The target is SsrA-binding protein from the Patescibacteria group, possibly a single domain of it: MNVIAENRKALFNFKIQEKFEAGLVLTGPEVKSVKKGSVNLQGSYVMPRGRELWITGCHIAPYGPAKGAQKNYDPKRDRKLLLTHKELSYLLGKSSAKGLTIVPMAVYTTHRLVKVQIAVAVGKNRQDKRVSIKQREVARDIRRSLKY

The starting design is a minibinder of 83 residues: MGKFRIKAYRPEDQDPDNEDDNYPIIALKDEEKDNEWKPLGARIGNPVSEDFLNDIRAVAIEEFGATPEEADAIAREALRQIQ

This is the structural model for those sequences.
């Protein structure tokens, strides 16, 4: 397993309930950017689109050597998640439940296959964030820490 | 492949200008366990026969409990589908 990117703020902002492994639909240039680690998950989340689940707000940088092939490329375009039928049905139900959200936690590879860890999560209150800051003092985001 | 089935395909939105960078989507199914396609994701790297076969064999063995013979059949079928 090779971790490409982590959503470091997710544990600060959310209480994680359940984790799932999903595939991700990428273009060729995007696969190359992922391989180089040019992925940012901060602020991203999972949204339903019909009977599918998609990542919204994940930044994958354009691949520099892909000259011209990525004209009009949106680095934050929505991207389709790949899940089993059972997982998809379950998570679609969870995405509609009050107080729950689904957030991407990490992008990684196993045997060169790109995977995304997603999680069913509940937003933390300010007191829960204070405890998390004590555990993560080096990576603290000043805007989030000022909410205490 | 016995009880296992494999799909390997390119999504329609892959960039055709990068023909040397073949990044298929891979899915594997155990017909005896749950008979559901488990999507494994997009593969990083060109599907050079040896590397591709080794990666798919390893996934089939480690994640699905395939025997080495089953894993080899799975991997060879996946390669055939993307050629």
């Amino acid at each position: 397993m090779n971790v490409i990117a982590e959503n470091r703020k997710a544990l600060f902002n959310f209480k994680i309930q359940e984790k799932f492994e999903a595939g991700l639909v990428l273009t060729g240039p995007e696969v190359k950017s992922v391989k180089k680690g040019s992925v940012n998950l901060q602020g991203s989340y999972v949204m339903p689109r019909g009977r599918e689940l998609w990542i919204t707000g994940c930044h994958i940088a354009p691949y520099g050597p892909a000259k011209g092939a990525q004209k009009n490329y949106d680095p934050k375009r929505d991207r389709k998640l790949l899940l089993t039928h059972k997982e998809l049905s379950y998570l679609l139900g969870k995405s509609s439940a009050k107080g729950l959200t689904i957030v991407p936690m990490a992008v990684y590879t196993t045997h060169r296959l790109v995977k995304v860890q997603i999680a069913v999560a509940v937003g933390k209150n300010r007191q829960d964030k204070r405890v998390s800051i004590k555990q993560r003092e080096v990576a603290r985001d000043i805007r989030r820490s000022l909410k205490y | 492949m016995g009880k296992f089935r494999i799909k390997a395909y390119r999504p329609e939105d892959q960039d055709p200008d990068n023909e040397d960078d073949n990044y298929p989507i891979i899915a594997l199914k155990d017909e005896e366990k749950d008979n559901e396609w488990k999507p494994l994701g997009a593969r990083i790297g060109n599907p050079v026969s040896e590397d591709f076969l080794n990666d798919i064999r390893a996934v089939a063995i480690e994640e699905f409990g395939a025997t080495p013979e089953e894993a080899d059949a799975i991997a060879r079928e996946a390669l055939r589908q993307i050629q």

The site on the target offers nonpolar side chains, including Val25, Val31, Leu82, Leu113 and Val114, along with His111 and the basic Lys32, Lys86, Arg112 and Lys115. The binder meets it with its first helix, its second and third strands, and several loops. All structures here, and all verdicts on how a mutation affects binding, come from computation rather than measurement. Each trial mutates the incumbent, the best binder so far, and is compared with it.

## Trial 1

What does Glu36Tyr do in a binder loop?

Result: It is predicted to weaken binding greatly. Glu36 lies against target Lys86 and hydrogen-bonds to the backbone of His85 and Lys86. With tyrosine, the binder has no reliable placement, perhaps because the ring is too bulky for this spot.

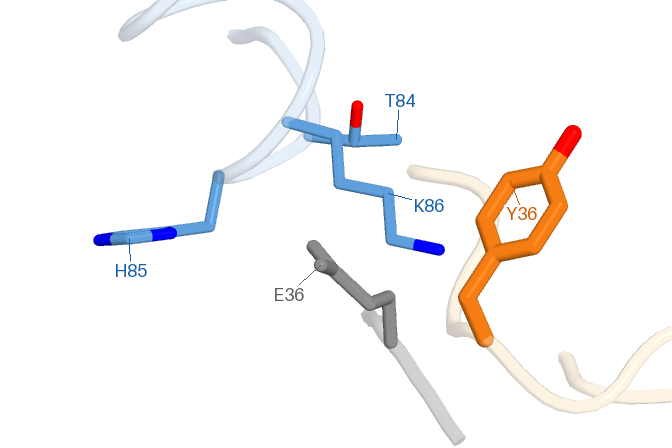
Glu36Tyr beside target Thr84, His85 and Lys86, with the old side chain gray, the new one orange and target residues blue. The close-ups each come from a single predicted structure, whose polar contacts are dashed; the description keeps to bonds found in a majority of the models.

## Trial 2

How do Val59Asp and Glu63Tyr fare together in the first helix?

Result: Predicted binding is sharply reduced, and the arrangement of the complex becomes uncertain. In the incumbent, Val59 rests on target His111, while Glu63 forms a salt bridge with target Lys115 near the like-charged Glu21. Putting a charge into a packing contact or removing the bridge could each be responsible.

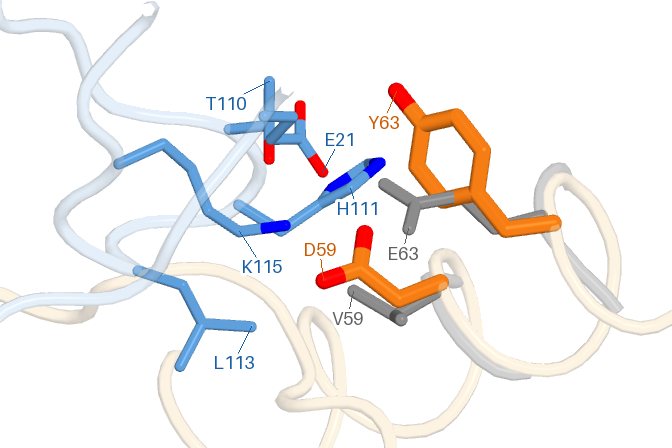
Val59Asp and Glu63Tyr laid onto the earlier pose, with target Glu21, His111, Leu113 and Lys115.

## Trial 3

What follows from Glu62Met in the same helix?

Result: The mutation is predicted to destabilize the complex severely. Glu62 hydrogen-bonds to target His111, a role for which the largely nonpolar methionine is poorly suited. That may be why no dependable binding mode emerges.

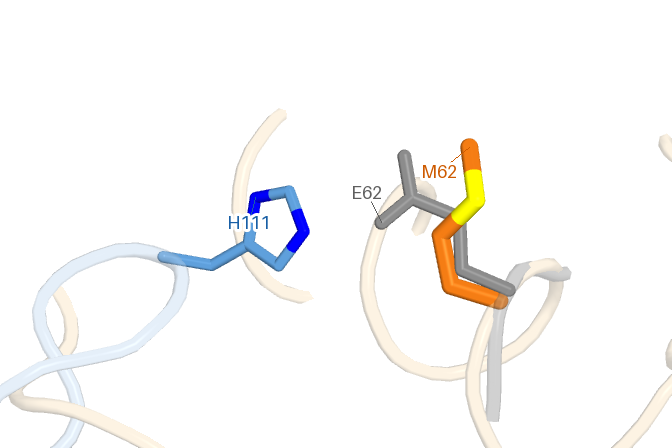
Glu62Met laid onto the earlier pose, beside target His111.

## Trial 4

What happens with Ile26Leu in the second strand and Asp51Glu in the first helix?

Result: Predicted binding is improved, and both mutations enter the incumbent. Binder residue 26 only grazes target Leu113 before and after, and residue 51 keeps its packing and salt bridge with target Arg112. The longer glutamate may reach the arginine more comfortably, but neither mutation can be credited alone.

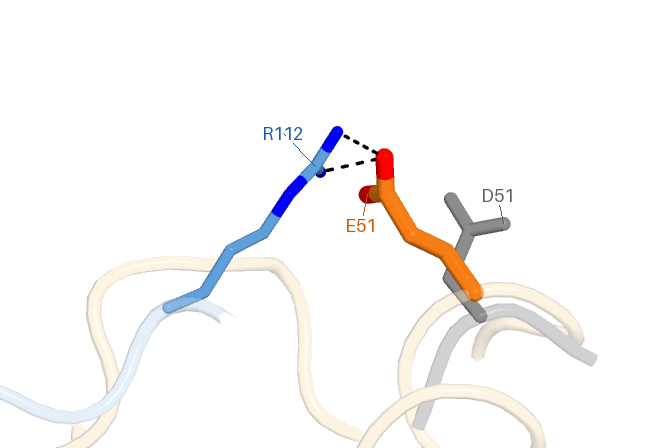
Asp51Glu next to target Arg112.

## Trial 5

How does the first helix respond to Glu62Tyr?

Result: This is predicted to weaken binding. Tyrosine lies against target His111 but lacks the glutamate's hydrogen bond. Nearby, binder Val59 gains contact with target Leu113, and binder Glu63 gains contact with His111 as Asp55 loses it. As with methionine, the missing hydrogen bond is a plausible cause.

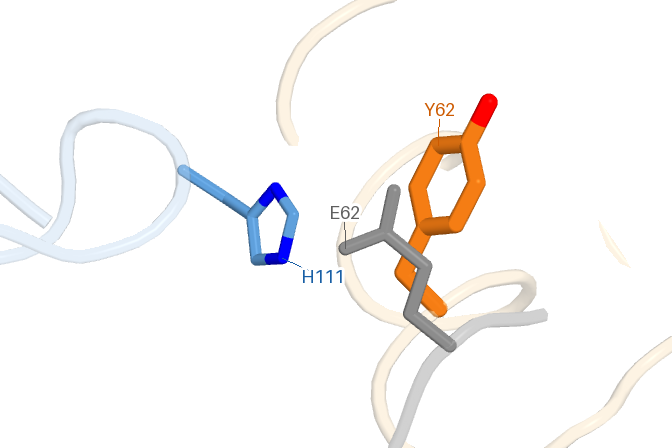
Glu62Tyr with target His111.

## Trial 6

What is the effect of the loop mutation Glu36Trp?

Result: Predicted binding falls steeply. In this incumbent, Glu36 hydrogen-bonds to target Thr84 and touches both Thr84 and Lys86. The tryptophan variant cannot be placed with confidence, which again suggests that a large ring fits badly here.

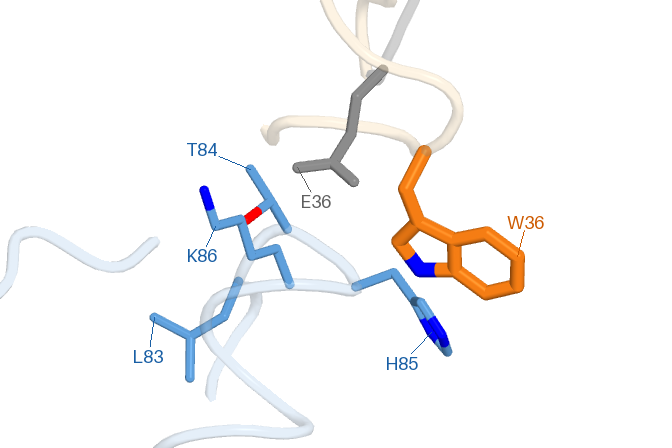
Glu36Trp among target Leu83, Thr84, His85 and Lys86.

## Trial 7

What comes of pairing Pro39Ala in the third strand with Asp55Leu in the first helix?

Result: The pair is predicted to destabilize the complex greatly, leaving its geometry unresolved. Pro39 nestles against target Leu82, Leu83 and Thr84, while Asp55 touches target His111 and forms a salt bridge with Arg112. Alanine offers less surface and leucine has no charge, so either loss could matter.

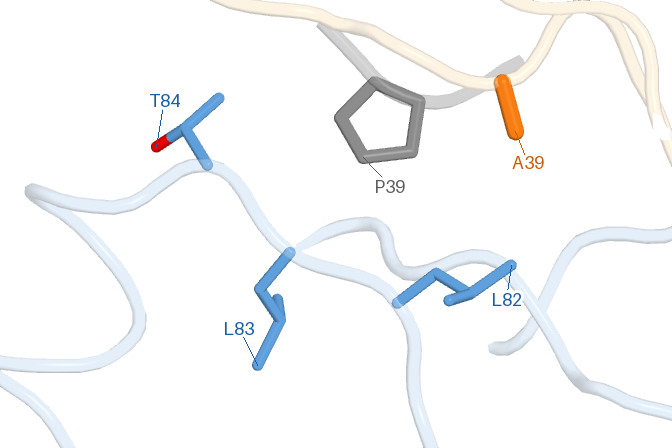
Pro39Ala laid onto the earlier pose, with target Leu82, Leu83 and Thr84.

## Trial 8

How do Asp13Tyr in a loop and Val59Thr in the first helix perform?

Result: Predicted binding is much reduced, with no trustworthy model of the interface. Beforehand, Asp13 just brushes target Thr27 and Val59 sits against target His111. Threonine, like aspartate earlier, makes position 59 more polar, but the added bulk at position 13 could also be responsible.

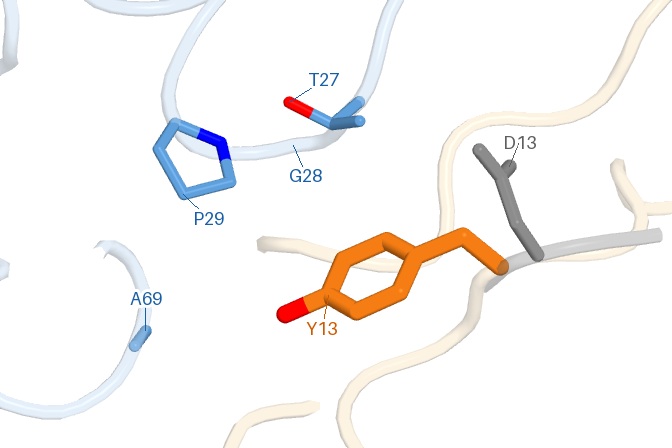
Asp13Tyr near target Thr27, Gly28, Pro29 and Ala69.

## Trial 9

What does Gly2Ser do near the binder's N-terminus?

Result: It is predicted to strengthen binding and is carried forward. Neither glycine nor serine makes lasting contact with the target from this loop, and binder Ile25 loses its contact with target Leu82. The contacts do not explain the gain.

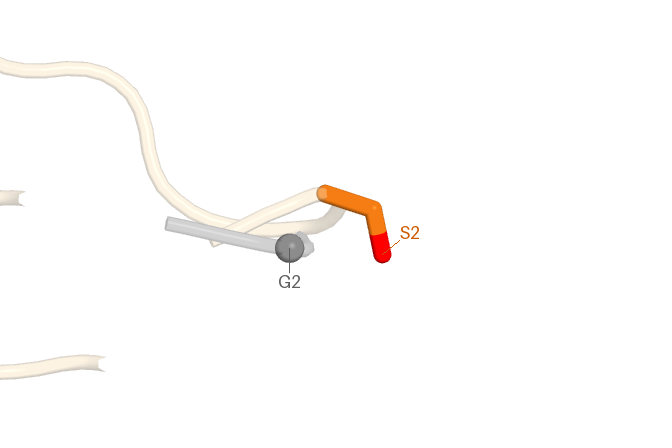
Gly2Ser, with no target residue close enough to draw.

## Trial 10

How does Ala42Gln, in the loop after the third strand, affect the complex?

Result: It is predicted to stabilize the complex greatly and joins the incumbent. Alanine makes a backbone-to-backbone hydrogen bond with target Val114. Glutamine keeps it, while also packing against target Leu26 and hydrogen-bonding to that residue's backbone. Binder Ile25 regains target Leu82 as well. The likely benefit is a polar side chain long enough to reach backbone that a methyl group cannot.

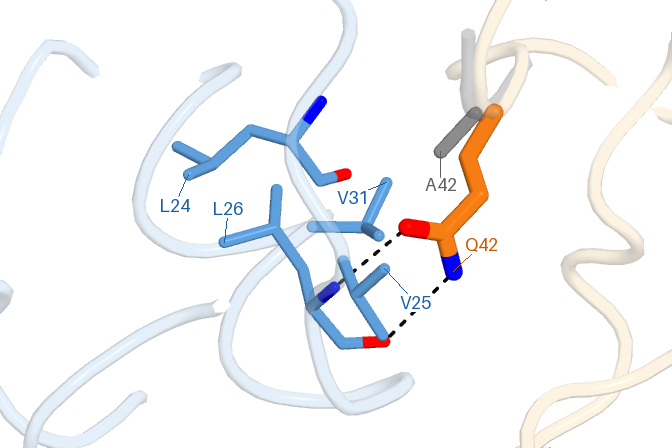
Ala42Gln with target Leu24, Val25, Leu26 and Val31.

## Trial 11

What happens with the loop mutation Asp21Leu?

Result: Predicted binding is essentially unchanged, so the incumbent stays. Aspartate scarcely reaches target Gly28 and Pro29, whereas leucine settles against both. The extra contact brings no clear advantage.

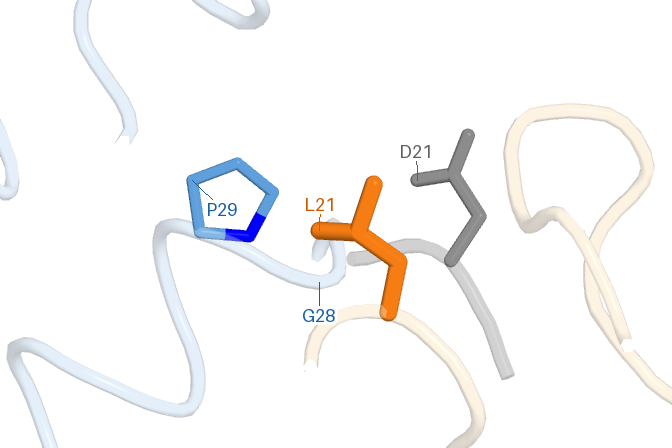
Asp21Leu beside target Gly28 and Pro29.

## Trial 12

How does Leu26Phe fare in the binder's second strand?

Result: It is predicted to weaken binding substantially. The leucine's faint contact with target Leu113 disappears, and binder Arg43 also stops packing against Leu113. Since isoleucine and leucine are both accommodated here, the larger ring may disturb the binder's own packing.

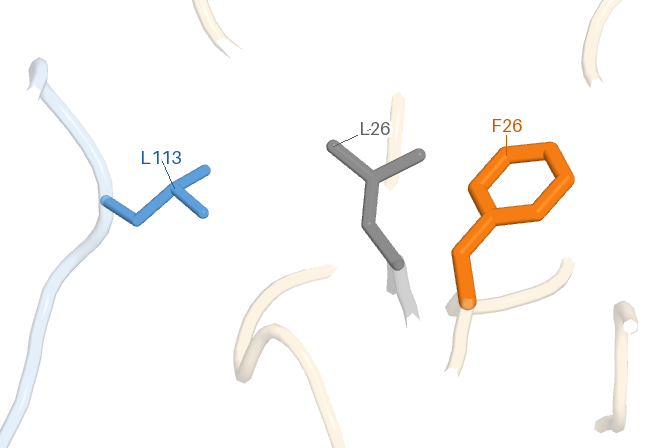
Binder mutation Leu26Phe with target Leu113.

## Trial 13

What is the outcome of Glu19Asp in a loop?

Result: Predicted binding holds about level, and the mutation is not kept. Neither acid engages the target consistently. Binder Asp21 gains a hydrogen bond to the backbone of target Gly28, without evident benefit.

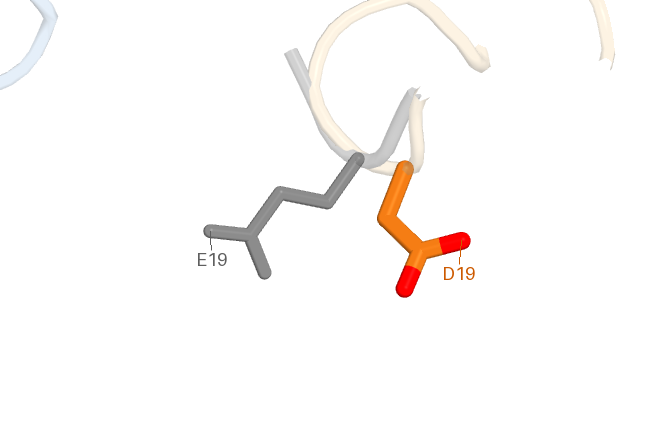
Glu19Asp, with no target residue near enough to show.

## Trial 14

What does Glu51Pro do in the first helix?

Result: Predicted binding is reduced. Glutamate lies along target Arg112 and forms a salt bridge with it, while proline hardly touches it. The lost charge pairing is a likely cause, and proline may also strain the helix.

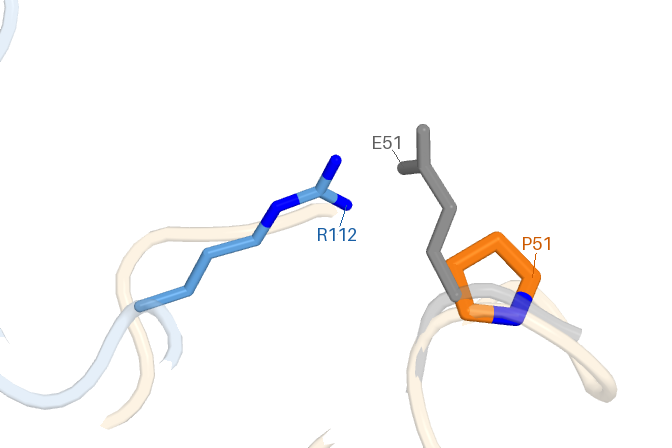
Glu51Pro beside target Arg112.

## Trial 15

How does the loop mutation Glu36Gln compare with the incumbent?

Result: Predicted binding is about the same, and Glu36 stays. Glutamine still lies against target Lys86, but gives up the hydrogen bond to its backbone and the contacts with target Thr84. Set beside tyrosine and tryptophan, this suggests that a slender polar side chain matters more than the charge or those particular bonds.

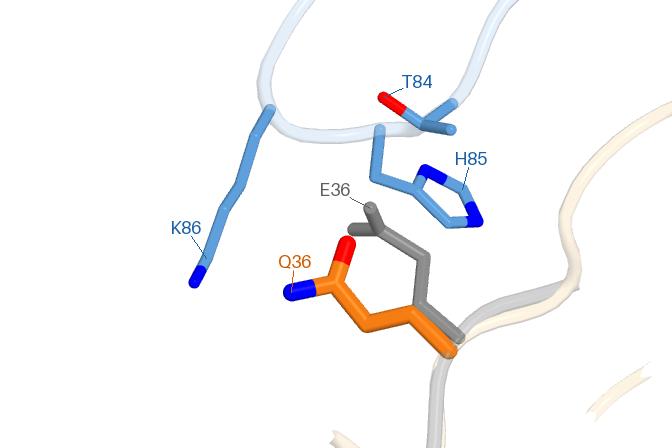
Glu36Gln with target Thr84, His85 and Lys86.

## Trial 16

What follows from Ile44Tyr in the loop before the first helix?

Result: It is predicted to destabilize the complex markedly. Both residues touch target Val31, Lys35, Thr109, Arg112 and Val114 and make a backbone hydrogen bond with Arg112. Binder Glu63 even gains a salt bridge with target Lys115. These contacts leave the loss unexplained, though a flat ring with a hydroxyl may fit less well than branched, nonpolar isoleucine.

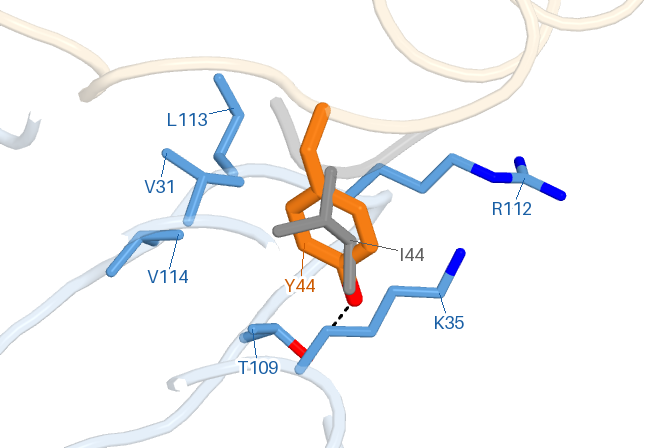
Ile44Tyr among target Val31, Lys35, Thr109, Arg112, Leu113 and Val114.

## Trial 17

What do Leu26Met and Leu40Ala do in the binder's second and third strands?

Result: Together they are predicted to weaken binding severely, and no convincing placement remains. In the incumbent, Leu26 skims target Leu113, while Leu40 packs against it and hydrogen-bonds through its backbone to target Lys115. Alanine would offer Leu113 less cover, but position 26 is also sensitive, so the cause cannot be assigned.

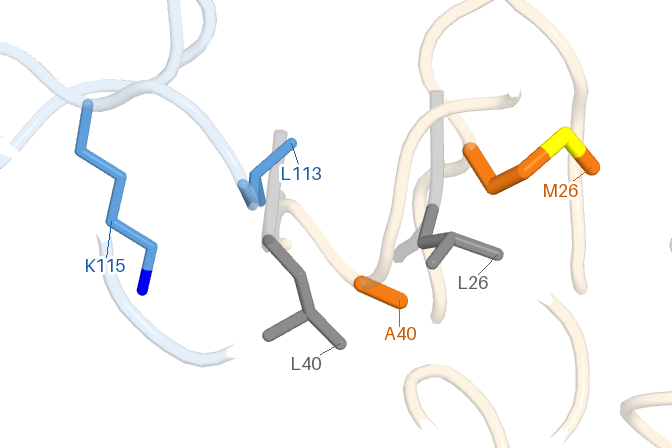
Binder mutations Leu40Ala and Leu26Met with target Leu113 and Lys115.

## Trial 18

How does Tyr23Lys fare in its loop?

Result: Predicted binding is greatly reduced. Tyrosine spreads across target Gly28, Val31 and Lys32, while lysine retains only Val31. Losing the ring's broad surface probably hurts, and a positive charge near Lys32 may add to the cost.

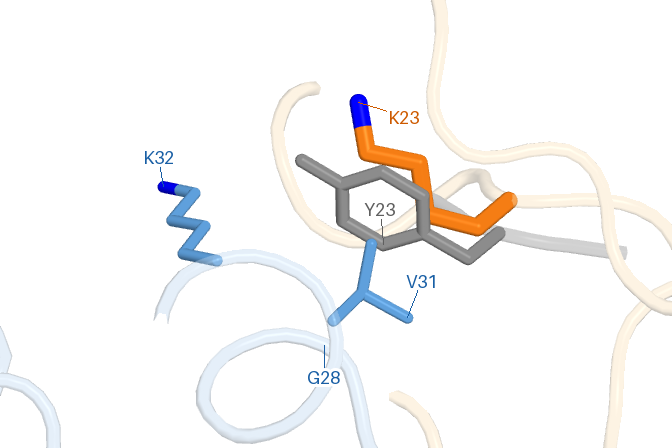
Tyr23Lys beside target Gly28, Val31 and Lys32.

## The final design

The best design is the incumbent from trial 10, carrying Gly2Ser, Ile26Leu, Ala42Gln and Asp51Glu. Its predicted binding is greatly improved over the start, and its interface is modelled with confidence.

Final sequence: MSKFRIKAYRPEDQDPDNEDDNYPILALKDEEKDNEWKPLGQRIGNPVSEEFLNDIRAVAIEEFGATPEEADAIAREALRQIQ

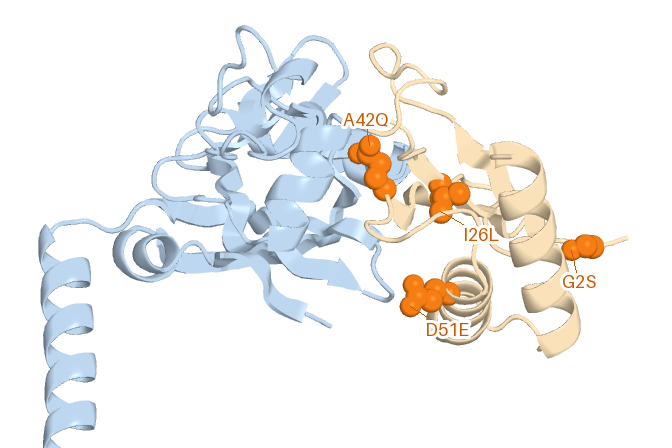
The whole final complex, with the target pale blue, the binder pale orange and side chains that differ from the start as orange spheres.

## What this target wants

Around target Val31 and Val114, the predictions favor close packing combined with backbone hydrogen bonds. Binder position 42 does better with glutamine, which reaches the backbone of target Leu26. Position 44 prefers branched, nonpolar isoleucine to tyrosine, and position 23 prefers an aromatic ring to lysine.

Facing target His111 and Arg112, the favored binder helix is acidic: Glu51 and Asp55 pair with the arginine, and Glu62 hydrogen-bonds to the histidine. Binder Pro39, Leu40 and Val59 add nonpolar packing against target Leu82, Leu113 and His111, respectively. The case for keeping these three and Asp55 is less certain, because each is changed only alongside another mutation.

The predictions argue against large rings at binder positions 26, 36 and 44, proline at 51, and methionine or tyrosine at 62. Position 36 accepts either glutamate or glutamine, and the substitutions at 19 and 21 make little difference. Overall, they favor a side chain whose shape and polarity match its patch of the target over one that simply adds contact.